Here is the target, a carbon-nitrogen hydrolase family protein from Zunongwangia, possibly one domain of a longer chain: MKIALAQLQSESGNIKANMAKHLDFITKAAKDKADFIVFPELSLTNYEPNLAKDLAFDENDGRLEIFKDYSAKYKIAIGLGLPLKMGNQIHIAMVIFKPKSNIQYYFKQYLHEDEVPFFSA

And here is the starting binder, an antibody Fv with its heavy-chain and light-chain variable domains: VH: QVQLVESGPGLVQPSQSLSITCTVSGFSLTDSKLHWVRQSPGKGLEWLGVIWSSGFDLYNAAFISRLSITKDNSKSQVFFKMNSLQPNDTAVYYCDRLLESDDDDDYWGQGTLVTVSA VL: DVLMTQSPLSLPVSLGDQASISCRSSQTFDPELQDLQLEWYLQKPGQSPKLLIYKASNRAYGVPDRFSGSGSGTDFTLKISRVEAEDLGVYYCFQPLFPPLTFGGGTKLEIK

Co-folded model of the target and the binder:
């Protein structure tokens, strides 16, 4: 099993630009025959607690389909970070895409003091 | 019966912008990606970019500084805009739905010729 | 960018001949490593391109069995066992995997 750890520098709040950066890293990892690529916490938005409500993805957000496509096309697992809205709560989520599998969500359990006003555990 | 139809200006002056509309029928833009490809005598077939069902757009790096792809799902239309055209941008421009799964087919528009005058 | 190099550029044939067209990729495509996605298109005169072969060897819907694709790694071949008049046009190989997606330069199949 070959794992790529992406040291992506996110642009503050710029989801479109950050998505393009993620795709570039995923393509490079696929060319290197990696089985799994993992991105930093909140990699799609940068660390922006104050913007969490504006930047949060919904469950089954259509923008996530591109990563599902890339995972299936390249047969690579992808782990990336985003703020996720679940009802009235916003979580710091790790999202896992695997070939031919449903999208999986994992929530940060132990929030830093600065995060508590903006996120739920 | 899937159909794609490009509608463009035909003739463009140097340094001007090109706008092409692709109108689709027989499928929903909420379910498919749409690609743009052009064909010129000197360079053959060139992939220009793609827009996903979600509206996410990705471009060939050679064109990214001057190309914009957007869509309106309710009108079943995809919009191609390219700035700063030069004579070597003369080509037939296609919108197309490339193969997405083993049980699917590809679909191309008939293409629209765009000529950039000297 | 993944460069797709076709040969020959022009292939004159008589009807009924076998034809063979080559495509070489600057990037390895290997079915054991998830990469084998190479496609072949035919553009008949006055028409848009149309898919013939996907995943190197699978015929698209409605494509006659006289068309066959083969190859792996960097070297791919399209064969036509008995050329018919409707087979004339320009053949392109295409990699749909690594952006920018890229076509070969084309091979024109034409009557002697």
């Amino acid at each position: 099993m070959k794992i790529a750890l992406a040291q992506l520098q996110s642009e503050s709040g710029n989801i479109k630009a950050n998505m393009a950066k993620h795709l570039d890293f995923i393509t490079k990892a696929a060319k290197d025959k990696a089985d799994f690529i993992v991105f930093p916490e909140l990699s799609l938005t940068n660390y922006e607690p104050n913007l969490a409500k504006d930047l949060a993805f919904d469950e089954n957000d259509g923008r996530l389909e591109i990563f599902k496509d890339y995972s299936a096309k390249y047969k690579i697992a992808i782990g990336l970070g985003l703020p996720l809205k679940m009802g009235n709560q916003i979580h710091i989520a790790m999202v896992i895409f695997k070939p031919k599998s449903n999208i999986q969500y994992y929530f940060k359990q132990y929030l830093h003091e600065d995060e508590v006003p903006f996120f739920s555990a | 019966q899937v159909q794609l139809v490009e509608s463009g200006p035909g003739l463009v002056q140097p340094s001007q912008s090109l706008s092409i509309t692709c109108t689709v029928s027989g499928f929903s833009l909420t379910d498919s990606k749409l690609h743009w490809v052009r064909q010129s005598p000197g360079k053959g077939l060139e992939w220009l970019g793609v827009i996903w069902s979600s509206g996410f757009d990705l471009y060939n790096a050679a064109f990214i500084s001057r190309l914009s792809i957007t869509k309106d799902n309710s009108k079943s239309q995809v919009f191609f805009k390219m700035n700063s055209l030069q004579p070597n941008d003369t080509a037939v421009y296609y919108c197309d739905r490339l193969l997405e799964s083993d049980d699917d087919d590809d679909y191309w528009g008939q293409g629209t010729l765009v000529t950039v005058s000297a | 960018d993944v460069l797709m190099t076709q040969s020959p550029l022009s292939l004159p044939v008589s009807l009924g001949d076998q034809a063979s067209i080559s495509c070489r990729s600057s990037q390895t495509f290997d079915p054991e490593l998830q990469d084998l996605q190479l496609e072949w298109y035919l553009q008949k005169p006055g028409q848009s391109p149309k898919l013939l072969i996907y995943k190197a060897s699978n015929r698209a819907y409605g494509v006659p069995d006289r068309f066959s694709g083969s190859g792996s790694g960097t070297d791919f071949t399209l064969k036509i066992s008995r050329v018919e008049a409707e087979d004339l046009g320009v053949y392109y190989c295409f990699q749909p995997l690594f952006p920018p997606l890229t076509f070969g330069g084309g091979t024109k199949l034409e009557i002697k």

Residues are numbered sequentially along each chain, not by an antibody scheme. The structures here are computer models, and the verdicts on binding come from a model scoring those predicted interfaces; nothing is measured.

The site is mostly helical. Target M19, A20, L23 and I66 offer a greasy surface, and Y70 and Y74 add aromatic rings. Around them sit lysines, K16, K31, K33, K73 and K75, while E65 and D69 supply negative charge.

In the starting model, heavy-chain F56 lies on the greasy patch, W52 rests on I66 and Y70 and hydrogen-bonds to D69, and S54 touches R63. Heavy-chain K33 pairs with target D69, and D57 with target K16. The light chain brings L97 and F98 against Y74 and its neighbours. Each mutant is compared with the baseline, meaning the best design so far.

## Trial 1: heavy-chain F56Y + light-chain Q34L + light-chain F98Y

Heavy-chain F56 covers target K16, M19, A20, L23 and I66. Light-chain F98 sits against T27, K31 and Y74, while Q34 has no steady contact. So two edits add a hydroxyl to a buried-looking ring, and one swaps a polar residue for a greasy one.

The mutant is far less likely to bind, by the model, and the starting design remains the baseline. The model finds no placement it trusts, so there are no new contacts to read, and nothing separates the three edits.

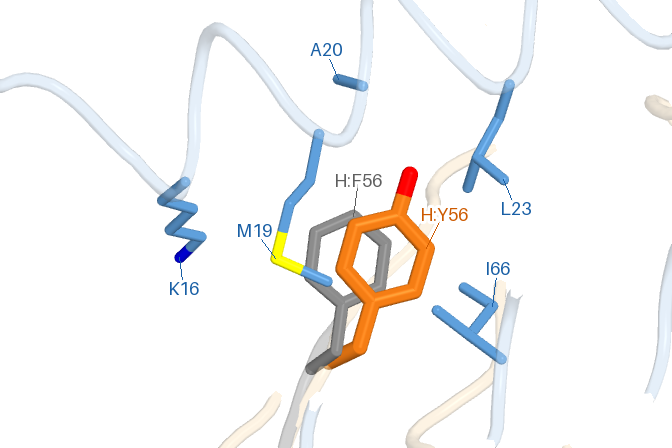
Heavy-chain F56Y near target K16, M19, A20, L23 and I66, with the old side chain in gray, the new one in orange and the target's residues in blue. In every panel, a dashed line is a polar contact in that particular model; the text counts only contacts that most of the models share.

## Trial 2: heavy-chain W52Y + S54G + F56Y

F56Y returns in different company. W52 touches target I66 and Y70 and hydrogen-bonds to D69; S54 leans on R63.

Predicted binding is improved, and all three edits carry forward into a new baseline. Y52 now touches E65, I66 and D69 and keeps a hydrogen bond to D69. Y56 still covers M19, L23 and I66. The backbones of S53 and G54 both hydrogen-bond to E65, though light-chain P96 loses its backbone bond to K73. Perhaps the smaller Y52 and G54 let the loop sit closer to E65, but the edits came together and share the credit. Y56 is evidently acceptable in this setting.

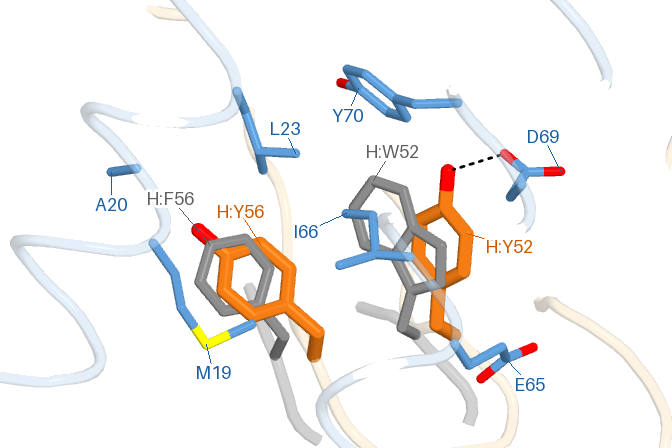
Heavy-chain W52Y and F56Y with target M19, A20, L23, E65, I66, D69 and Y70.

## Trial 3: heavy-chain S53D + light-chain P96V + light-chain L97E

Heavy-chain S53 hydrogen-bonds to target E65 through both backbone and side chain. Light-chain L97 sits on K73 and Y74, with a backbone hydrogen bond to Y74, and P96 only grazes K73.

By the score this mutant is inferior by a wide margin, so the baseline stands. Its pose is too uncertain to give contacts. One plausible contributor is D53, which would put a negative charge beside the negative E65, but the other two edits could matter as much.

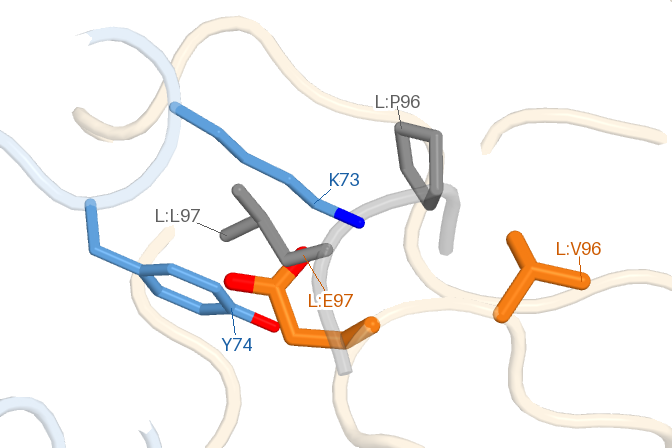
Light-chain P96V and L97E beside target K73 and Y74.

## Trial 4: heavy-chain Y52V + Y56P

Both tyrosines from the baseline are replaced at once: Y52, which touches E65, I66 and D69 and hydrogen-bonds to D69, and Y56, which covers M19, L23 and I66.

The model rates the mutant much less likely to bind, and the baseline is kept. Again no reliable pose emerges. Valine and proline are smaller and lack both ring and hydroxyl, so lost contact area is a fair inference, though not one we can assign to either position.

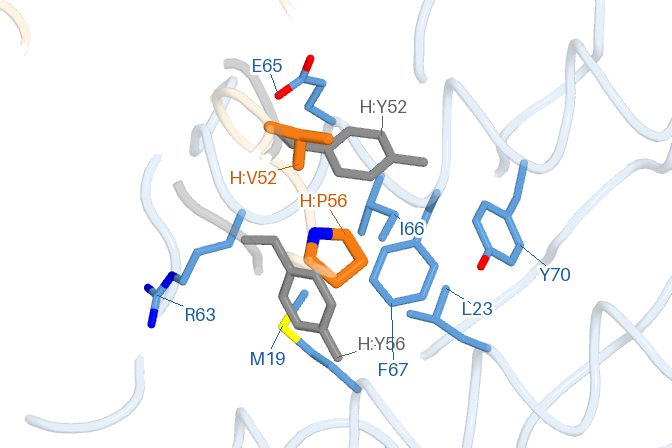
Heavy-chain Y52V and Y56P with target M19, L23, R63, E65, I66, F67 and Y70.

## Trial 5: heavy-chain Y56D

Now a single edit. Y56 lies on target M19, L23 and I66, and the mutant offers a short, charged side chain instead.

Predicted binding is greatly reduced, and Y56 stays. The model cannot place this mutant with confidence either. With only one edit, the result belongs to position 56: a negative charge is probably a poor partner for three greasy side chains.

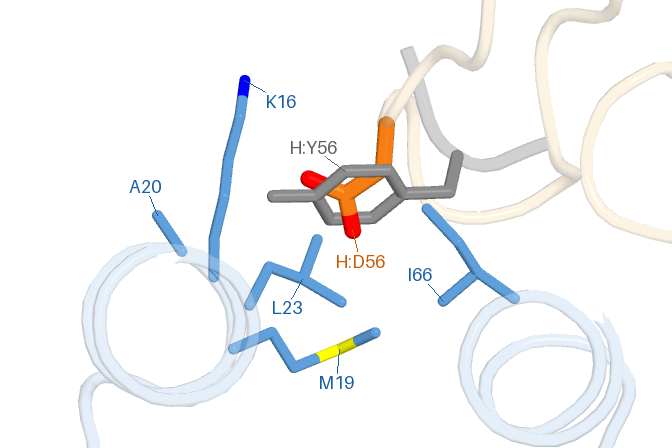
Heavy-chain Y56D with target K16, M19, A20, L23 and I66.

## Trial 6: heavy-chain Y56I + light-chain D30Y + light-chain L97F

Isoleucine at heavy-chain 56 is greasy, like the patch it faces, but has no ring. Light-chain D30 touches target K33, and L97 holds K73 and Y74.

The mutant is inferior by the score, and heavily so; the baseline does not change. No dependable interface is modelled. D30Y removes a negative charge facing a lysine, which may hurt, but the trial cannot tell us whether isoleucine alone would do.

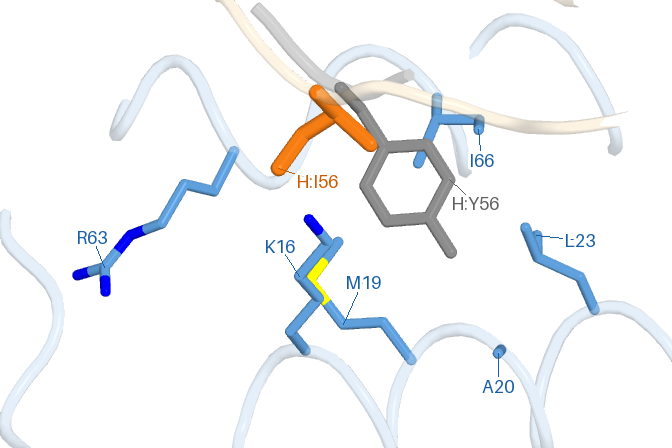
Heavy-chain Y56I with target K16, M19, A20, L23, R63 and I66.

## Trial 7: heavy-chain K33R + light-chain D30P + light-chain Q34L

Heavy-chain K33 forms a salt bridge with target D69, and arginine would keep the positive charge. Light-chain D30 touches target K33, and Q34 brushes A30, K73 and Y74.

Predicted binding drops sharply, so none of these edits is kept. The pose is unreliable. As in the previous trial, the acid at light-chain 30 is gone, which is a possible reason, but K33R and Q34L are not cleared.

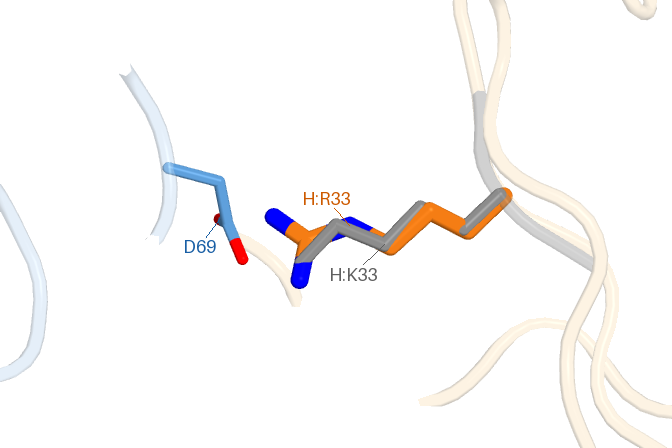
Heavy-chain K33R facing target D69.

## Trial 8: light-chain L36N

L36 has no steady contact with the target. The edit trades a greasy side chain for a polar one.

By the model, this mutant is more likely to bind, and N36 joins the baseline. N36 itself still touches nothing on the target. What appears is a salt bridge between light-chain D30 and target K33. The effect therefore seems indirect, and the contacts do not show how it arises.

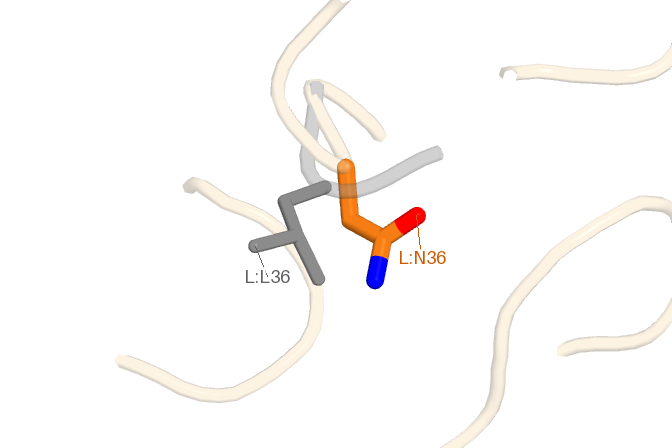
Light-chain L36N, with no target residue close enough to be drawn.

## Trial 9: heavy-chain D102Y

D102, in the third heavy-chain loop, also has no steady target contact. Tyrosine is larger and uncharged.

Predicted binding is essentially unchanged, and the baseline keeps D102. Y102 makes no steady contact either, which fits the flat result.

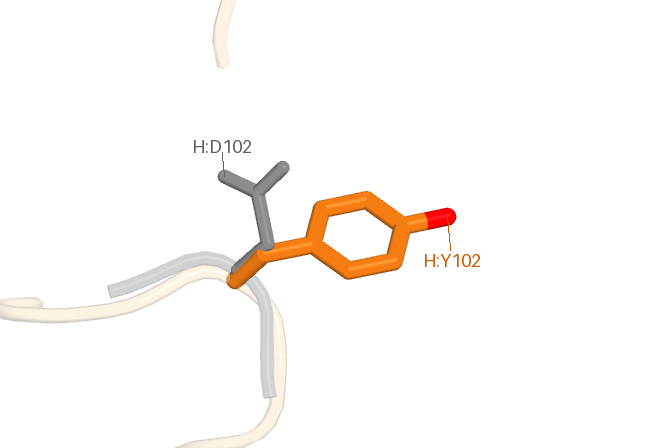
Heavy-chain D102Y, with no target residue close enough to be drawn.

## Trial 10: heavy-chain L58V + light-chain D35Y

Heavy-chain L58 just brushes target L23 and Y70. Light-chain D35 forms a salt bridge with K75.

The mutant is far inferior by the score, and the baseline holds. V58 only grazes I66, and Y35 has no steady contact. Also gone are G54's backbone bond to E65, D30's salt bridge with target K33, and light-chain L33's contact with that same lysine. Losing the charge pair at K75 is a likely part of the cost, though L58V came along with it.

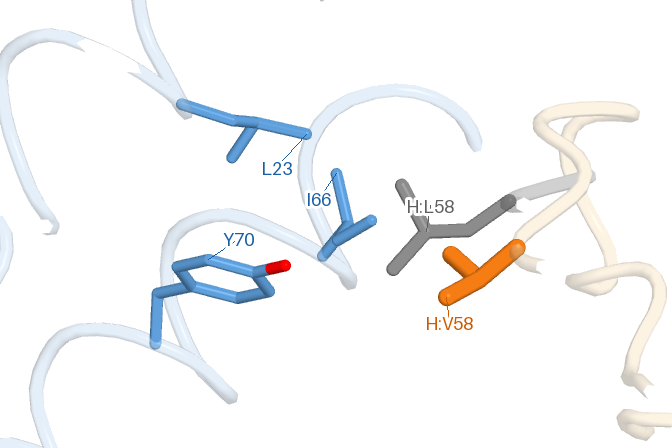
Heavy-chain L58V with target L23, I66 and Y70.

## Trial 11: heavy-chain S53H + light-chain E32Y

S53 still hydrogen-bonds to target E65 through backbone and side chain. Light-chain E32 lies at the edge of K75.

This one is much less likely to bind, by the model, and both original residues stay. No trustworthy pose comes back. Histidine is bulkier than serine and may crowd the loop near E65, while E32Y removes a negative charge near a lysine; the two cannot be separated.

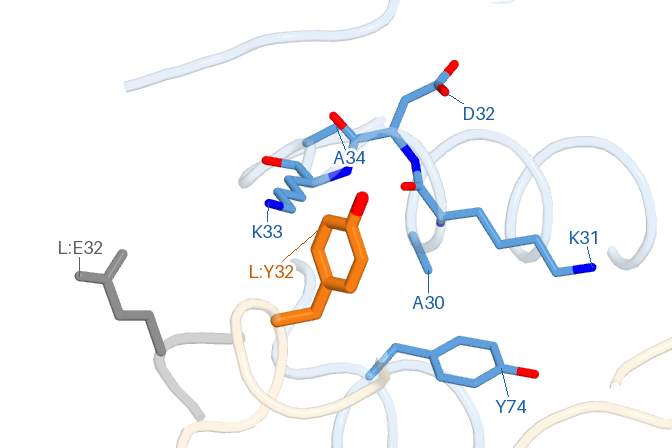
Light-chain E32Y with target A30, K31, D32, K33, A34 and Y74.

## Trial 12: heavy-chain D57E

D57 forms a salt bridge with target K16. Glutamate keeps the charge on a longer side chain.

The score barely distinguishes the mutant from the baseline, which keeps D57. E57 merely grazes K16, so the modelled salt bridge is lost. Retaining the negative charge near the lysine may be why the prediction holds level.

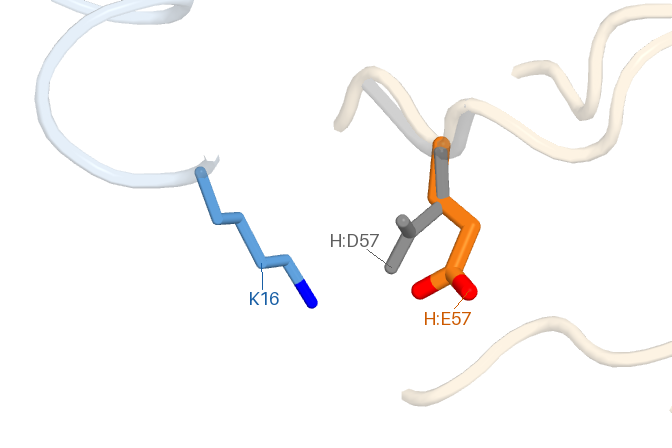
Heavy-chain D57E beside target K16.

## Trial 13: heavy-chain S53G + S101P

S53 hydrogen-bonds to target E65 by backbone and side chain, and glycine can keep only the first. S101 has no steady target contact.

The mutant is superior by the score, and G53 and P101 enter the baseline. G53 keeps the backbone bond to E65, P101 still touches nothing, and Y56 adds contact with K16. Perhaps the small glycine lets the loop settle better, but S101P may deserve some or all of the credit.

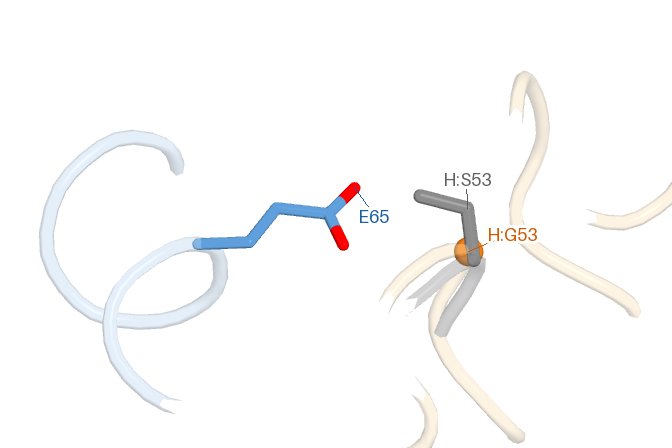
Heavy-chain S53G beside target E65.

## Trial 14: light-chain L33N

Light-chain L33 rests against target K33. Asparagine is similar in size but polar.

Predicted binding is reduced, clearly though not drastically, and L33 stays. N33 has no steady contact, and light-chain Q27 lets go of target K31. Leucine probably shields the lysine's carbon chain in a way asparagine does not.

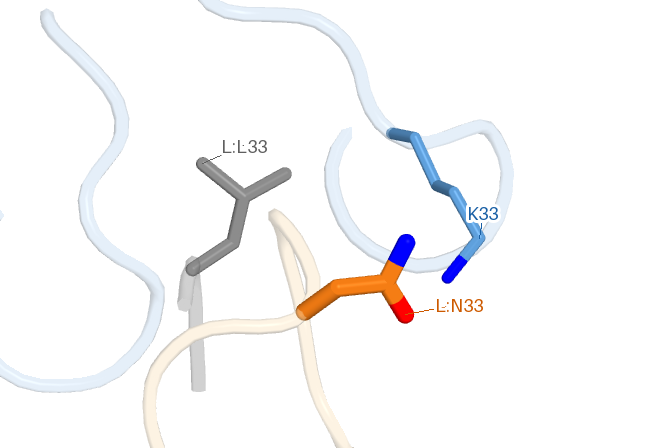
Light-chain L33N near target K33.

## Trial 15: heavy-chain D102Y + light-chain L33N

Two familiar edits are now combined. D102 has no steady contact, and L33 touches target K33.

The mutant is far less likely to bind, by the model, and the baseline survives. The pose shifts: Y102 now reaches K28, K31 and D32, with a hydrogen bond to D32, while N33 only brushes Q7 and Q27 loses K31. New contacts evidently do not make up for the displaced interface.

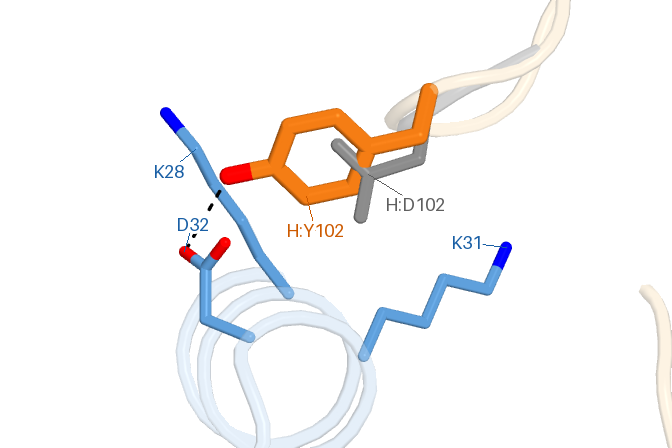
Heavy-chain D102Y with target K28, K31 and D32.

## What this target wants

The best design overall is the trial 13 mutant, predicted to be far superior to the start. It carries heavy-chain W52Y, S53G, S54G, F56Y and S101P, and light-chain L36N: VH: QVQLVESGPGLVQPSQSLSITCTVSGFSLTDSKLHWVRQSPGKGLEWLGVIYGGGYDLYNAAFISRLSITKDNSKSQVFFKMNSLQPNDTAVYYCDRLLEPDDDDDYWGQGTLVTVSA VL: DVLMTQSPLSLPVSLGDQASISCRSSQTFDPELQDNQLEWYLQKPGQSPKLLIYKASNRAYGVPDRFSGSGSGTDFTLKISRVEAEDLGVYYCFQPLFPPLTFGGGTKLEIK

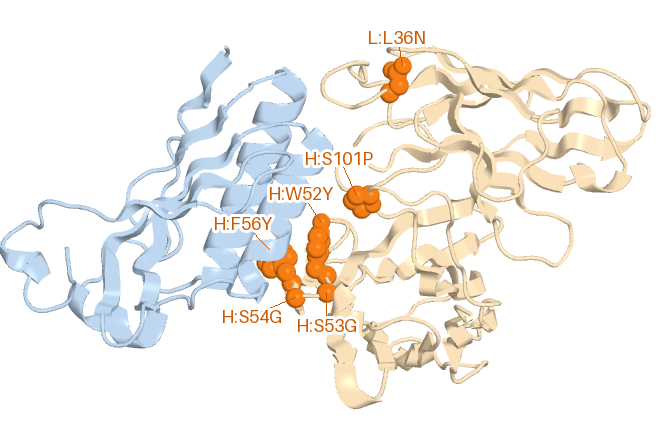
The whole final complex, with the target in pale blue, the binder in pale orange and the side chains that differ from the start as orange spheres.

The predictions favor an aromatic residue at heavy-chain 56, over target M19, L23 and I66. Aspartate there fails on its own; isoleucine and proline fail only in company, so their case is less certain. Tyrosine at 52 serves I66 and D69 well, and small residues at 53 and 54 leave backbone bonds to E65. Bulkier or charged residues at 53 appear only in poor mutants, always with other edits.

Charge should be matched. Heavy-chain K33 faces D69, and an acid at heavy-chain 57 suits K16, whether aspartate or glutamate. Light-chain D30 and D35 answer target K33 and K75; every mutant that replaces either is predicted to be much worse, though never with that edit alone.

On the light chain, keep L33 greasy against target K33, and keep L97 and F98 by Y74, where the replacements tried all sit in failed combinations. Finally, positions away from the target still count: L36N helps without touching it, while D102Y alone changes nothing.